Substitutions in an antibody Fv against the toxin FitB

A tryptophan set among the aspartates of a helix marks this site on FitB, a toxin from Acidithiobacillus. Around it lie valines, leucines and arginines, which make the surface partly nonpolar and partly charged. All structures and binding effects described here are computed predictions, not experimental results.

Target sequence: MRYLLDTCVLSELVKKHPDPRVVTWVDERESVGFLSVLTLGDLQKGVAKLIDGDRRAMLQDWIDVDLRARFVGRILPVNEHIASAWGSIRCC

Starting Fv: VH: QVQLKQSGAELVRPGASVKLSCKASGYTSTNNIINWLKKRPGQGLEWIARILPDDGAAYYNENFKDKATLTAEKSSSNVYMQLSSLTSEDSAVYFCARDEFTSPRGKYLGMAVWGTGTTVTVSS VL: DIVMTQSQKFMSTSGGDRVSITCKTSQNVKKFLAWFQQKPGQSPKLLIYSASNRHTGVSDRFTGSGSGTEFIFTISYAQSEDLADYFCHQLYNGNPTFGAGTKLELK

Modelled complex:
Amino acid sequence: MRYLLDTCVLSELVKKHPDPRVVTWVDERESVGFLSVLTLGDLQKGVAKLIDGDRRAMLQDWIDVDLRARFVGRILPVNEHIASAWGSIRCC
Amino acid sequence: QVQLKQSGAELVRPGASVKLSCKASGYTSTNNIINWLKKRPGQGLEWIARILPDDGAAYYNENFKDKATLTAEKSSSNVYMQLSSLTSEDSAVYFCARDEFTSPRGKYLGMAVWGTGTTVTVSS
Amino acid sequence: DIVMTQSQKFMSTSGGDRVSITCKTSQNVKKFLAWFQQKPGQSPKLLIYSASNRHTGVSDRFTGSGSGTEFIFTISYAQSEDLADYFCHQLYNGNPTFGAGTKLELK
Repeated sequence: MRYLLDTCVLSELVKKHPDPRVVTWVDERESVGFLSVLTLGDLQKGVAKLIDGDRRAMLQDWIDVDLRARFVGRILPVNEHIASAWGSIRCC
Repeated sequence: QVQLKQSGAELVRPGASVKLSCKASGYTSTNNIINWLKKRPGQGLEWIARILPDDGAAYYNENFKDKATLTAEKSSSNVYMQLSSLTSEDSAVYFCARDEFTSPRGKYLGMAVWGTGTTVTVSS
Repeated sequence: DIVMTQSQKFMSTSGGDRVSITCKTSQNVKKFLAWFQQKPGQSPKLLIYSASNRHTGVSDRFTGSGSGTEFIFTISYAQSEDLADYFCHQLYNGNPTFGAGTKLELK
């Protein structure tokens, strides 16, 4: 089963001390975890609103390099196709 | 431990094709992207392409899209690069290299694990 | 593609001295620049990632600095085992690209 990872899950993974239950869930499903371009857009908007410039720069770098490298080939343009065959998890 | 084993040196004629192999061994709990690179004396490394062995998707440098073809054999942990229509300009050492992260959720290191290289000599 | 320029092709050392190698990039790569060492007949070895972080097992004699478009790699006390080719590599955007290298030689 393939999964769309939402903004809440990804935001948890980037924390200094992420919830180990979320970390384990994602690690067990690494090869079947996908992002949508809408999720990337949500992350970009959230980062742009951060007041702390150091944190904002760090998270922007994480999106631009680390996240994109990790999900090469697994970033979807739309939530299509049945979509009924896709699972998702919401952590917020 | 991850190790990349590359096939042996190739001596080939102009116009021929050659298929180079790169075998990953060891633990593969992270992204398994394999890159191929070209090194000629006096020049910097040139990135040719990368392949995601799990589904066989490959992404090419535009300058090599008509020269190189990447394939993967998931059952044996082999990736291959075929170079076609060889000329003297294709004489080089070819490396495979795997993308790495500092940890499963860590920073992207880029190409931290390298094969030993395969020398291709194209001679008439 | 982002062009990586190492203006010095060769550098000499008498041993024990400080050696610095510069890499300039055609576009801002923020801190996403790596330094590699390559000895004759060997594969490249990652020394520095993210401009200034030493890769696991790399001597603290090797340091990196800079951000944006200009980066410096330094060997604080050059030794004979440091005789090699050193090149920079960007992993920020577009195709991966590499400097042509700076060869460290014995004087």

Numbering is sequential along each chain. Antibody residues carry the label VH or VL, and unlabelled residues belong to FitB. At the start, the third VH loop lies against Asp66, Ala69 and Arg70, the other VH loops meet Val72, and VL reaches Asp61, Asp64 and Val65. Each design is compared with the parent sequence, the best one so far.

1. Problem: VH Asn31 hydrogen-bonds to the Ala69 backbone, and VH Gly106 grazes Asp66. What do VH Asn31His and VH Gly106Tyr do? Solution: Predicted binding is improved, and both are carried forward. The pose shifts, with VH His31 against Arg70 and VH Tyr106 against Leu13, Leu67, Arg70 and Phe71. The tyrosine probably covers nonpolar surface that glycine left open, though either substitution may contribute.

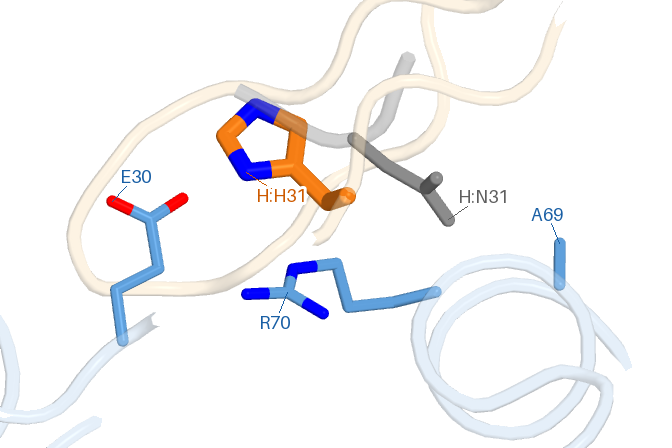
VH Asn31His, with the old side chain in gray, the new in orange, and target residues Glu30, Ala69 and Arg70 in blue. In every panel, a dashed line is a polar contact in that particular model; the description keeps to bonds found in a majority of the models.

2. Problem: VH Leu52 touches Val72, VH Tyr106 the patch around Phe71, and VH Tyr108 Asp66 and Ala69. How do VH Leu52Val, VH Tyr106Val and VH Tyr108Ala fare? Solution: The design ranks far lower. VH Val52 keeps Val72, but VH Val106 loses Leu13 and Phe71, and VH Ala108 retains only its backbone hydrogen bond to Asp66. The smaller side chains likely bury too little surface.

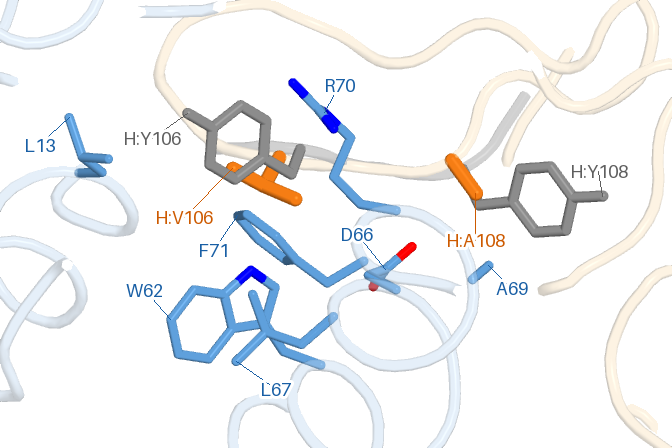
VH Tyr106Val and VH Tyr108Ala with Leu13, Asp66, Ala69 and Phe71.

3. Problem: VH Thr30 hydrogen-bonds to the Ser31 backbone, VH Tyr108 lies on Asp66 and Ala69, and VL Tyr92 on Val65. What follows from VH Thr30Asn, VH Tyr108Lys and VL Tyr92His? Solution: Predicted binding is greatly reduced. No reliable pose emerges, so lost nonpolar packing is only a possible cause.

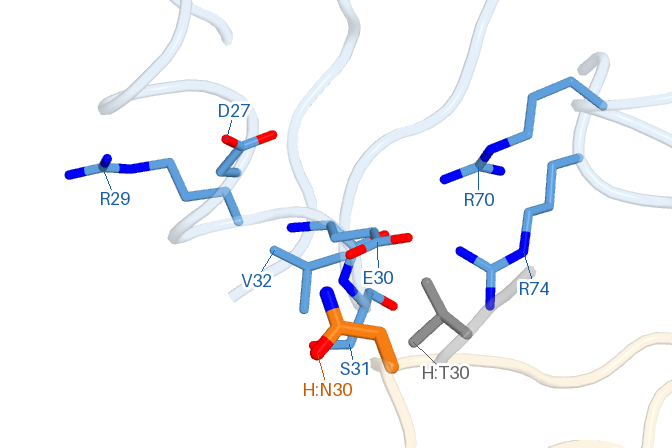
VH Thr30Asn, overlaid on the parent pose, near Glu30, Ser31 and Arg74.

4. Problem: VH Leu52 rests on Val72, while VH Ser103 skims Asp27. How do VH Leu52Ala and VH Ser103Val compare? Solution: Predicted affinity is lower. VH Ala52 scarcely reaches Val72 and VH Val103 adds no contact, suggesting that the leucine's reach matters.

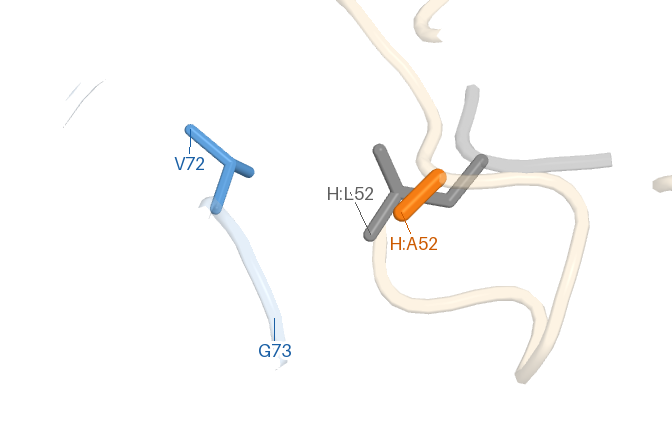
VH Leu52Ala beside Val72 and Gly73.

5. Problem: VH Leu52 and VH Tyr59 both contact Val72. What happens with VH Leu52Phe and VH Tyr59Trp? Solution: The pair is predicted to be strongly deleterious. The Fv cannot be placed with confidence, so crowding by the larger side chains remains a guess.

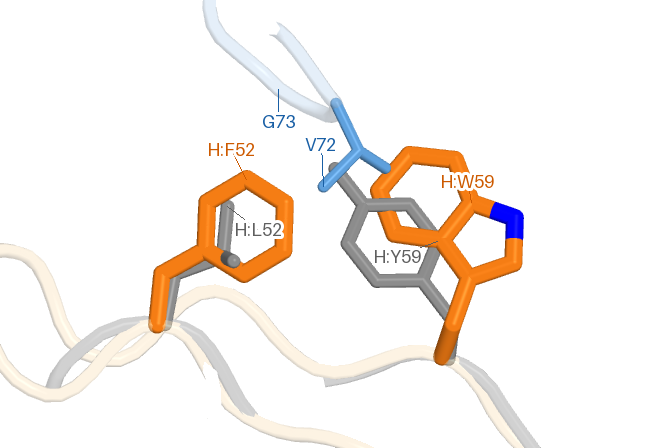
VH Leu52Phe and VH Tyr59Trp, overlaid on the parent pose, with Val72 and Gly73.

6. Problem: VH Pro53 has no lasting contact, VH Tyr108 meets Asp66 and Ala69, and VL Lys30 pairs with Asp61. What do VH Pro53Thr, VH Tyr108Phe and VL Lys30Arg do? Solution: Predicted affinity is much higher, and this becomes the parent sequence. VL Arg30 forms salt bridges with Asp61 and Asp64, VH Phe108 keeps the tyrosine's contacts, and VH Thr53 stays off the target. Arginine's broad charged group plausibly suits the neighbouring aspartates, although its effect is not isolated.

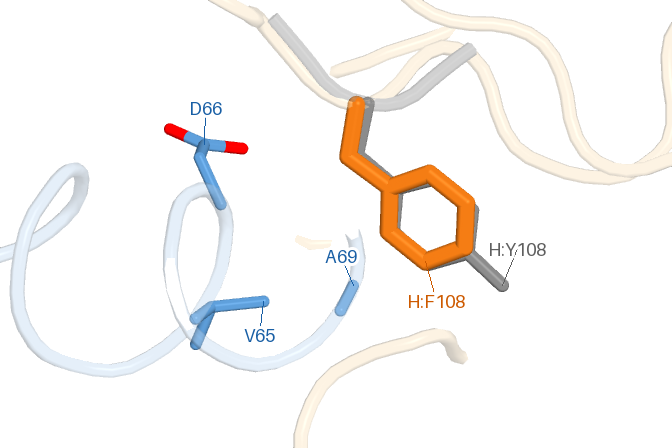
VH Tyr108Phe with Val65, Asp66 and Ala69.

7. Problem: VH Ile33 touches Val72, VH Phe101 touches Ala69 and Arg70, and VH Arg105 meets Val14, Lys15 and Trp62. How do VH Ile33Val, VH Phe101Ile and VH Arg105Lys fare? Solution: The design ranks lower. VH Ile101 keeps the same partners, but VH Val33 hardly reaches Val72, and VH Lys105 trades Val14 for Lys16. Looser packing on the target's valines may be responsible.

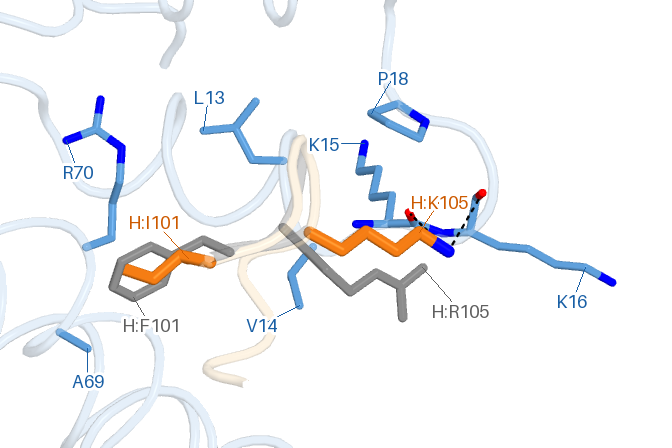
VH Arg105Lys and VH Phe101Ile with Val14, Lys16, Ala69 and Arg70.

8. Problem: VH Thr30 now only brushes Ser31, and VH Phe108 lies on Asp66 and Ala69. What is the effect of VH Thr30Arg and VH Phe108Leu? Solution: Predicted binding is essentially unchanged, and the parent sequence stays. VH Arg30 finds no stable partner, while VH Leu108 preserves the packing and backbone hydrogen bond, so a ring seems unnecessary there.

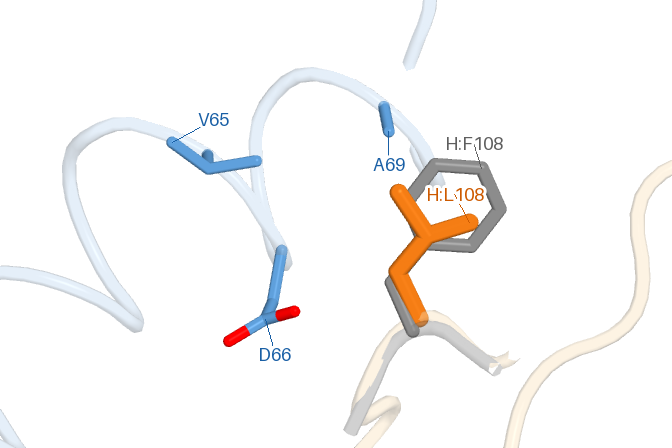
VH Phe108Leu with Val65, Asp66 and Ala69.

9. Problem: VH Ser29 grazes Glu30, and VH Ile33 sits against Val72. What do VH Ser29Gln and VH Ile33Thr do? Solution: Predicted affinity is much lower. VH Gln29 remains marginal, VH Thr33 nearly loses Val72, and VH Tyr59 leaves it. A smaller, polar side chain probably suits this valine poorly.

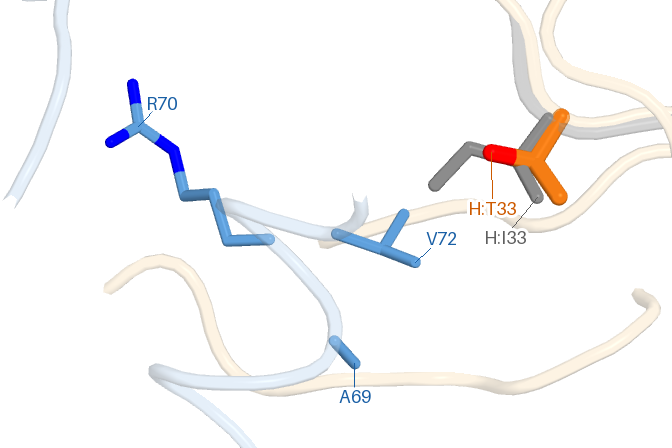
VH Ile33Thr near Ala69, Arg70 and Val72.

10. Problem: VH Leu52 covers Val72; VH Tyr106 covers Leu13, Arg70 and Phe71; VL Phe32 covers Asp61 and Val65. How do VH Leu52Ser, VH Tyr106Ser and VL Phe32Ser compare? Solution: Predicted binding is sharply reduced. VH Ser106 hydrogen-bonds to Arg70, but most of the old packing disappears, and the new bond apparently cannot compensate.

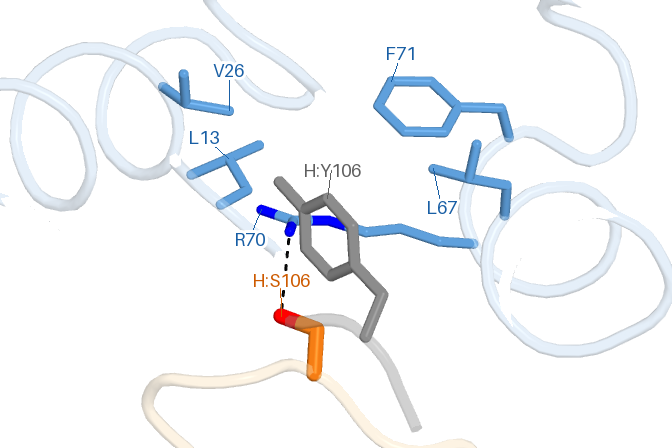
VH Tyr106Ser with Leu13, Arg70 and Phe71.

11. Problem: VH His31 now contacts Ser31 and Arg74, VH Tyr59 contacts Val72, and VH Ser103 skims Asp27. What follows from VH His31Phe, VH Tyr59Lys and VH Ser103Tyr? Solution: The set is predicted to be deleterious. VH Phe31 keeps the same partners and VH Tyr103 settles on Asp27, but VH Lys59 leaves Val72 and VH Lys107 loses its salt bridge to Asp66. These losses may outweigh the gain.

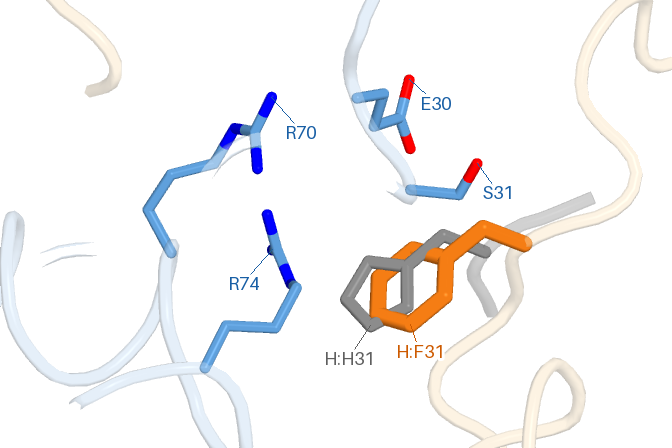
VH His31Phe with Glu30, Ser31, Arg70 and Arg74.

12. Problem: VH Phe101 meets Ala69 and Arg70, VH Tyr106 the Phe71 patch, and VL Tyr92 Val65. Where does a design with VH Phe101Tyr, VH Tyr106Leu and VL Tyr92Phe rank? Solution: It ranks far lower. Its pose is too uncertain for contacts to explain why.

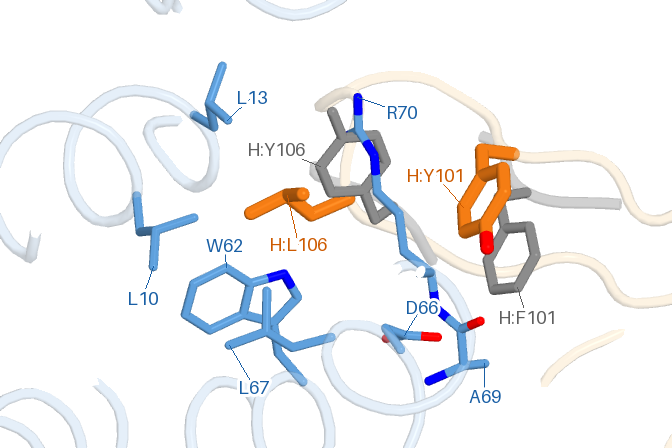
VH Tyr106Leu and VH Phe101Tyr with Leu13, Trp62, Ala69 and Arg70.

13. Problem: VH Tyr59 touches Val72, VH Pro104 touches Val23, and VL Leu91 brushes Val65. What do VH Tyr59Trp, VH Pro104Leu and VL Leu91Asn do? Solution: Predicted binding is reduced. VH Trp59 adds Gly73, VH Leu104 moves to Pro18, VL Asn91 has no steady partner, and VH Tyr106 loses Phe71. The proline may help hold its loop in shape.

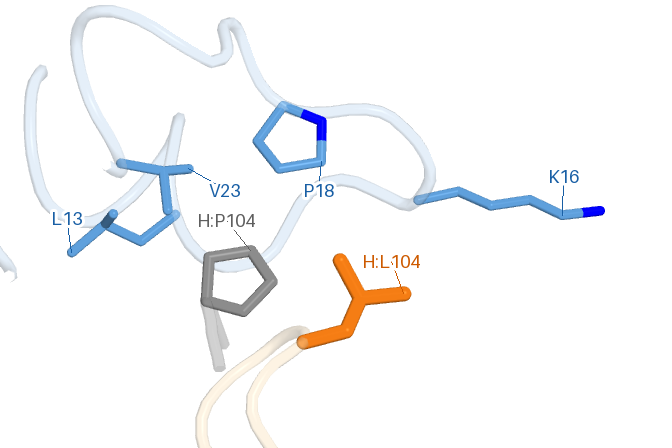
VH Pro104Leu with Leu13, Pro18 and Val23.

14. Problem: VH Asp54 forms a salt bridge with Arg74, while VH Thr30 grazes Ser31 and VH Ser103 grazes Asp27. How do VH Thr30Ala, VH Asp54Leu and VH Ser103Ala fare? Solution: The combination is predicted to be roughly neutral and is not kept. Neither alanine engages the target, and VH Leu54 rests on Ser31, so the salt bridge appears replaceable.

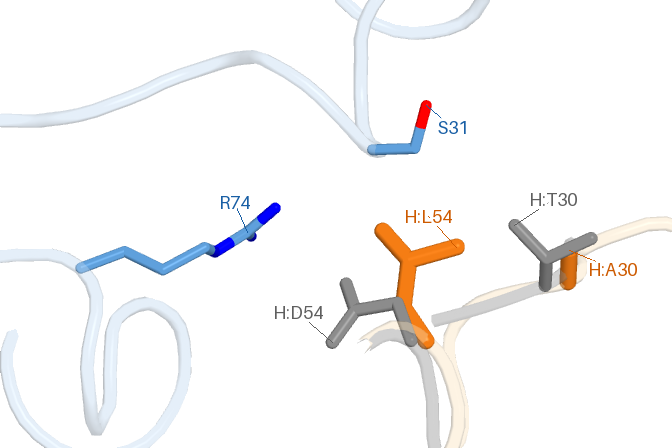
VH Asp54Leu and VH Thr30Ala with Ser31 and Arg74.

15. Problem: VH His31 lies against Ser31 and Arg74, VH Asp54 pairs with Arg74, and VL Leu91 skims Val65. What happens with VH His31Arg, VH Asp54His and VL Leu91Lys? Solution: Predicted affinity is far lower. VH His54 hydrogen-bonds to the Ser31 backbone, and VL Lys91 stays peripheral. VH Arg31 gains contacts but brings positive charge close to Arg70 and Arg74, making repulsion a likely contributor.

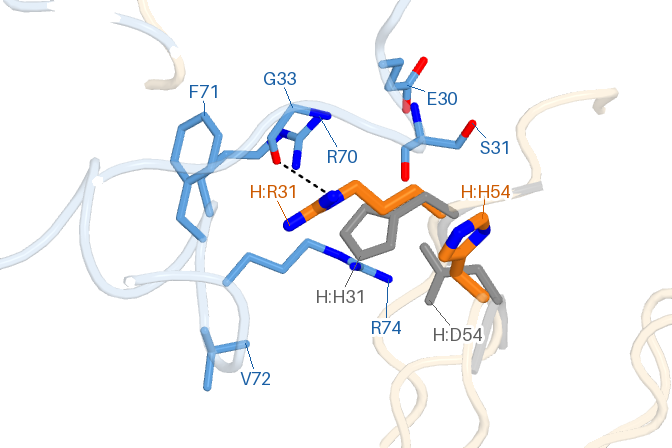
VH His31Arg and VH Asp54His with Ser31, Arg70 and Arg74.

16. Problem: VH Ile33 and VH Leu52 share Val72, and VL Tyr92 touches Val65. What is the effect of VH Ile33Val, VH Leu52Asp and VL Tyr92Phe? Solution: They are predicted to be strongly deleterious. A charge beside nonpolar Val72 could be costly, but there is no dependable pose to confirm this.

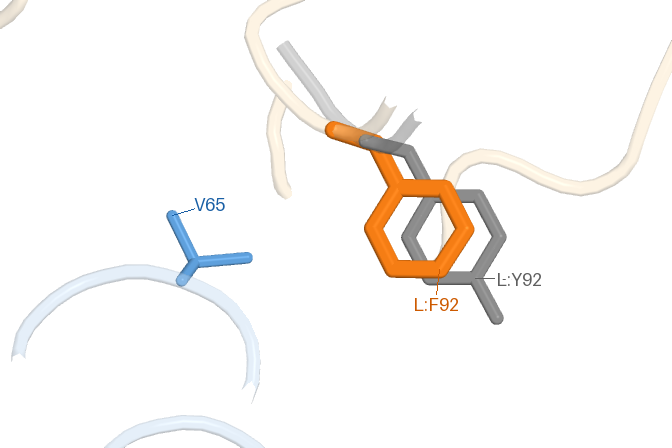
VL Tyr92Phe beside Val65.

17. Problem: VH Asp54 pairs with Arg74; VH Arg105 meets Val14, Lys15 and Trp62; VL Phe32 covers Asp61 and Val65. How do VH Asp54Glu, VH Arg105Met and VL Phe32Met compare? Solution: The design ranks higher and becomes the parent sequence. VH Met105 nestles against Val14, Met58 and Trp62, and VL Met32 keeps the ring's contacts. VH Glu54 turns to Ser31 while VH Asp55 takes over the Arg74 salt bridge. Methionine probably suits the nonpolar Trp62 patch better than arginine, though the credit cannot be apportioned.

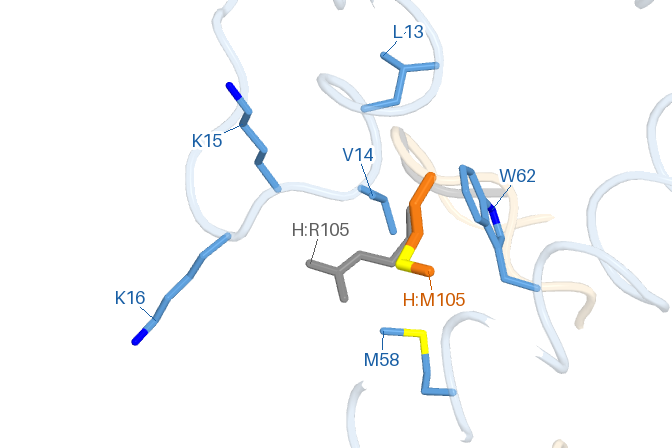
VH Arg105Met with Val14, Lys15, Met58 and Trp62.

18. Problem: VH His31 contacts Ser31 and Arg74, and VH Tyr106 contacts Arg70 and Phe71. What do VH His31Gln and VH Tyr106Val do? Solution: Predicted binding is greatly reduced. VH Gln31 keeps only Ser31, VH Val106 makes only glancing contacts, and VH Asp55 loses Arg74. VH Met105 also stops packing against Val14 and Trp62, suggesting that the tyrosine helps seat the loop.

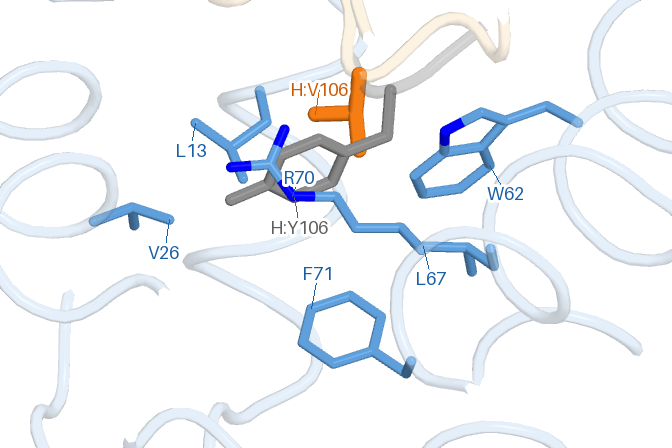
VH Tyr106Val with Leu13, Trp62, Arg70 and Phe71.

Design 17 is the best overall, with predicted binding much improved over the start. It carries Asn31His, Pro53Thr, Asp54Glu, Arg105Met, Gly106Tyr and Tyr108Phe in VH, and Lys30Arg and Phe32Met in VL, and its interface is predicted with confidence.

Final Fv: VH: QVQLKQSGAELVRPGASVKLSCKASGYTSTHNIINWLKKRPGQGLEWIARILTEDGAAYYNENFKDKATLTAEKSSSNVYMQLSSLTSEDSAVYFCARDEFTSPMYKFLGMAVWGTGTTVTVSS VL: DIVMTQSQKFMSTSGGDRVSITCKTSQNVRKMLAWFQQKPGQSPKLLIYSASNRHTGVSDRFTGSGSGTEFIFTISYAQSEDLADYFCHQLYNGNPTFGAGTKLELK

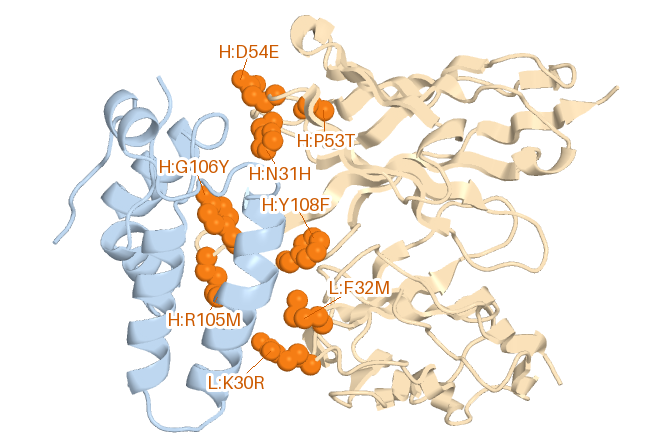
The final complex, with FitB in pale blue, the Fv in pale orange, and side chains that differ from the start as orange spheres.

Because substitutions always come in groups, the preferences of single positions are inferred. The predictions favor a nonpolar core built on the third VH loop: VH Tyr106 against Arg70 and Phe71, VH Met105 against Val14, Met58 and Trp62, VH Phe101 on Ala69 and Arg70, and VH Pro104 on Val23. Phenylalanine or leucine serves at VH 108. VH Ile33 and VH Leu52 suit Val72, while VL Met32 and VL Tyr92 cover Val65.

Around this core they favor complementary charges, with VL Arg30 at Asp61 and Asp64, VH Lys107 at Asp66, and VH Asp55 at Arg74. VH His31 also sits against Arg74, whereas VH 30 and VH 54 appear more tolerant. They disfavor shrinking VH 106, placing smaller or polar side chains against Val72, enlarging VH 52 and VH 59 together, and bringing positive charge near Arg70 and Arg74.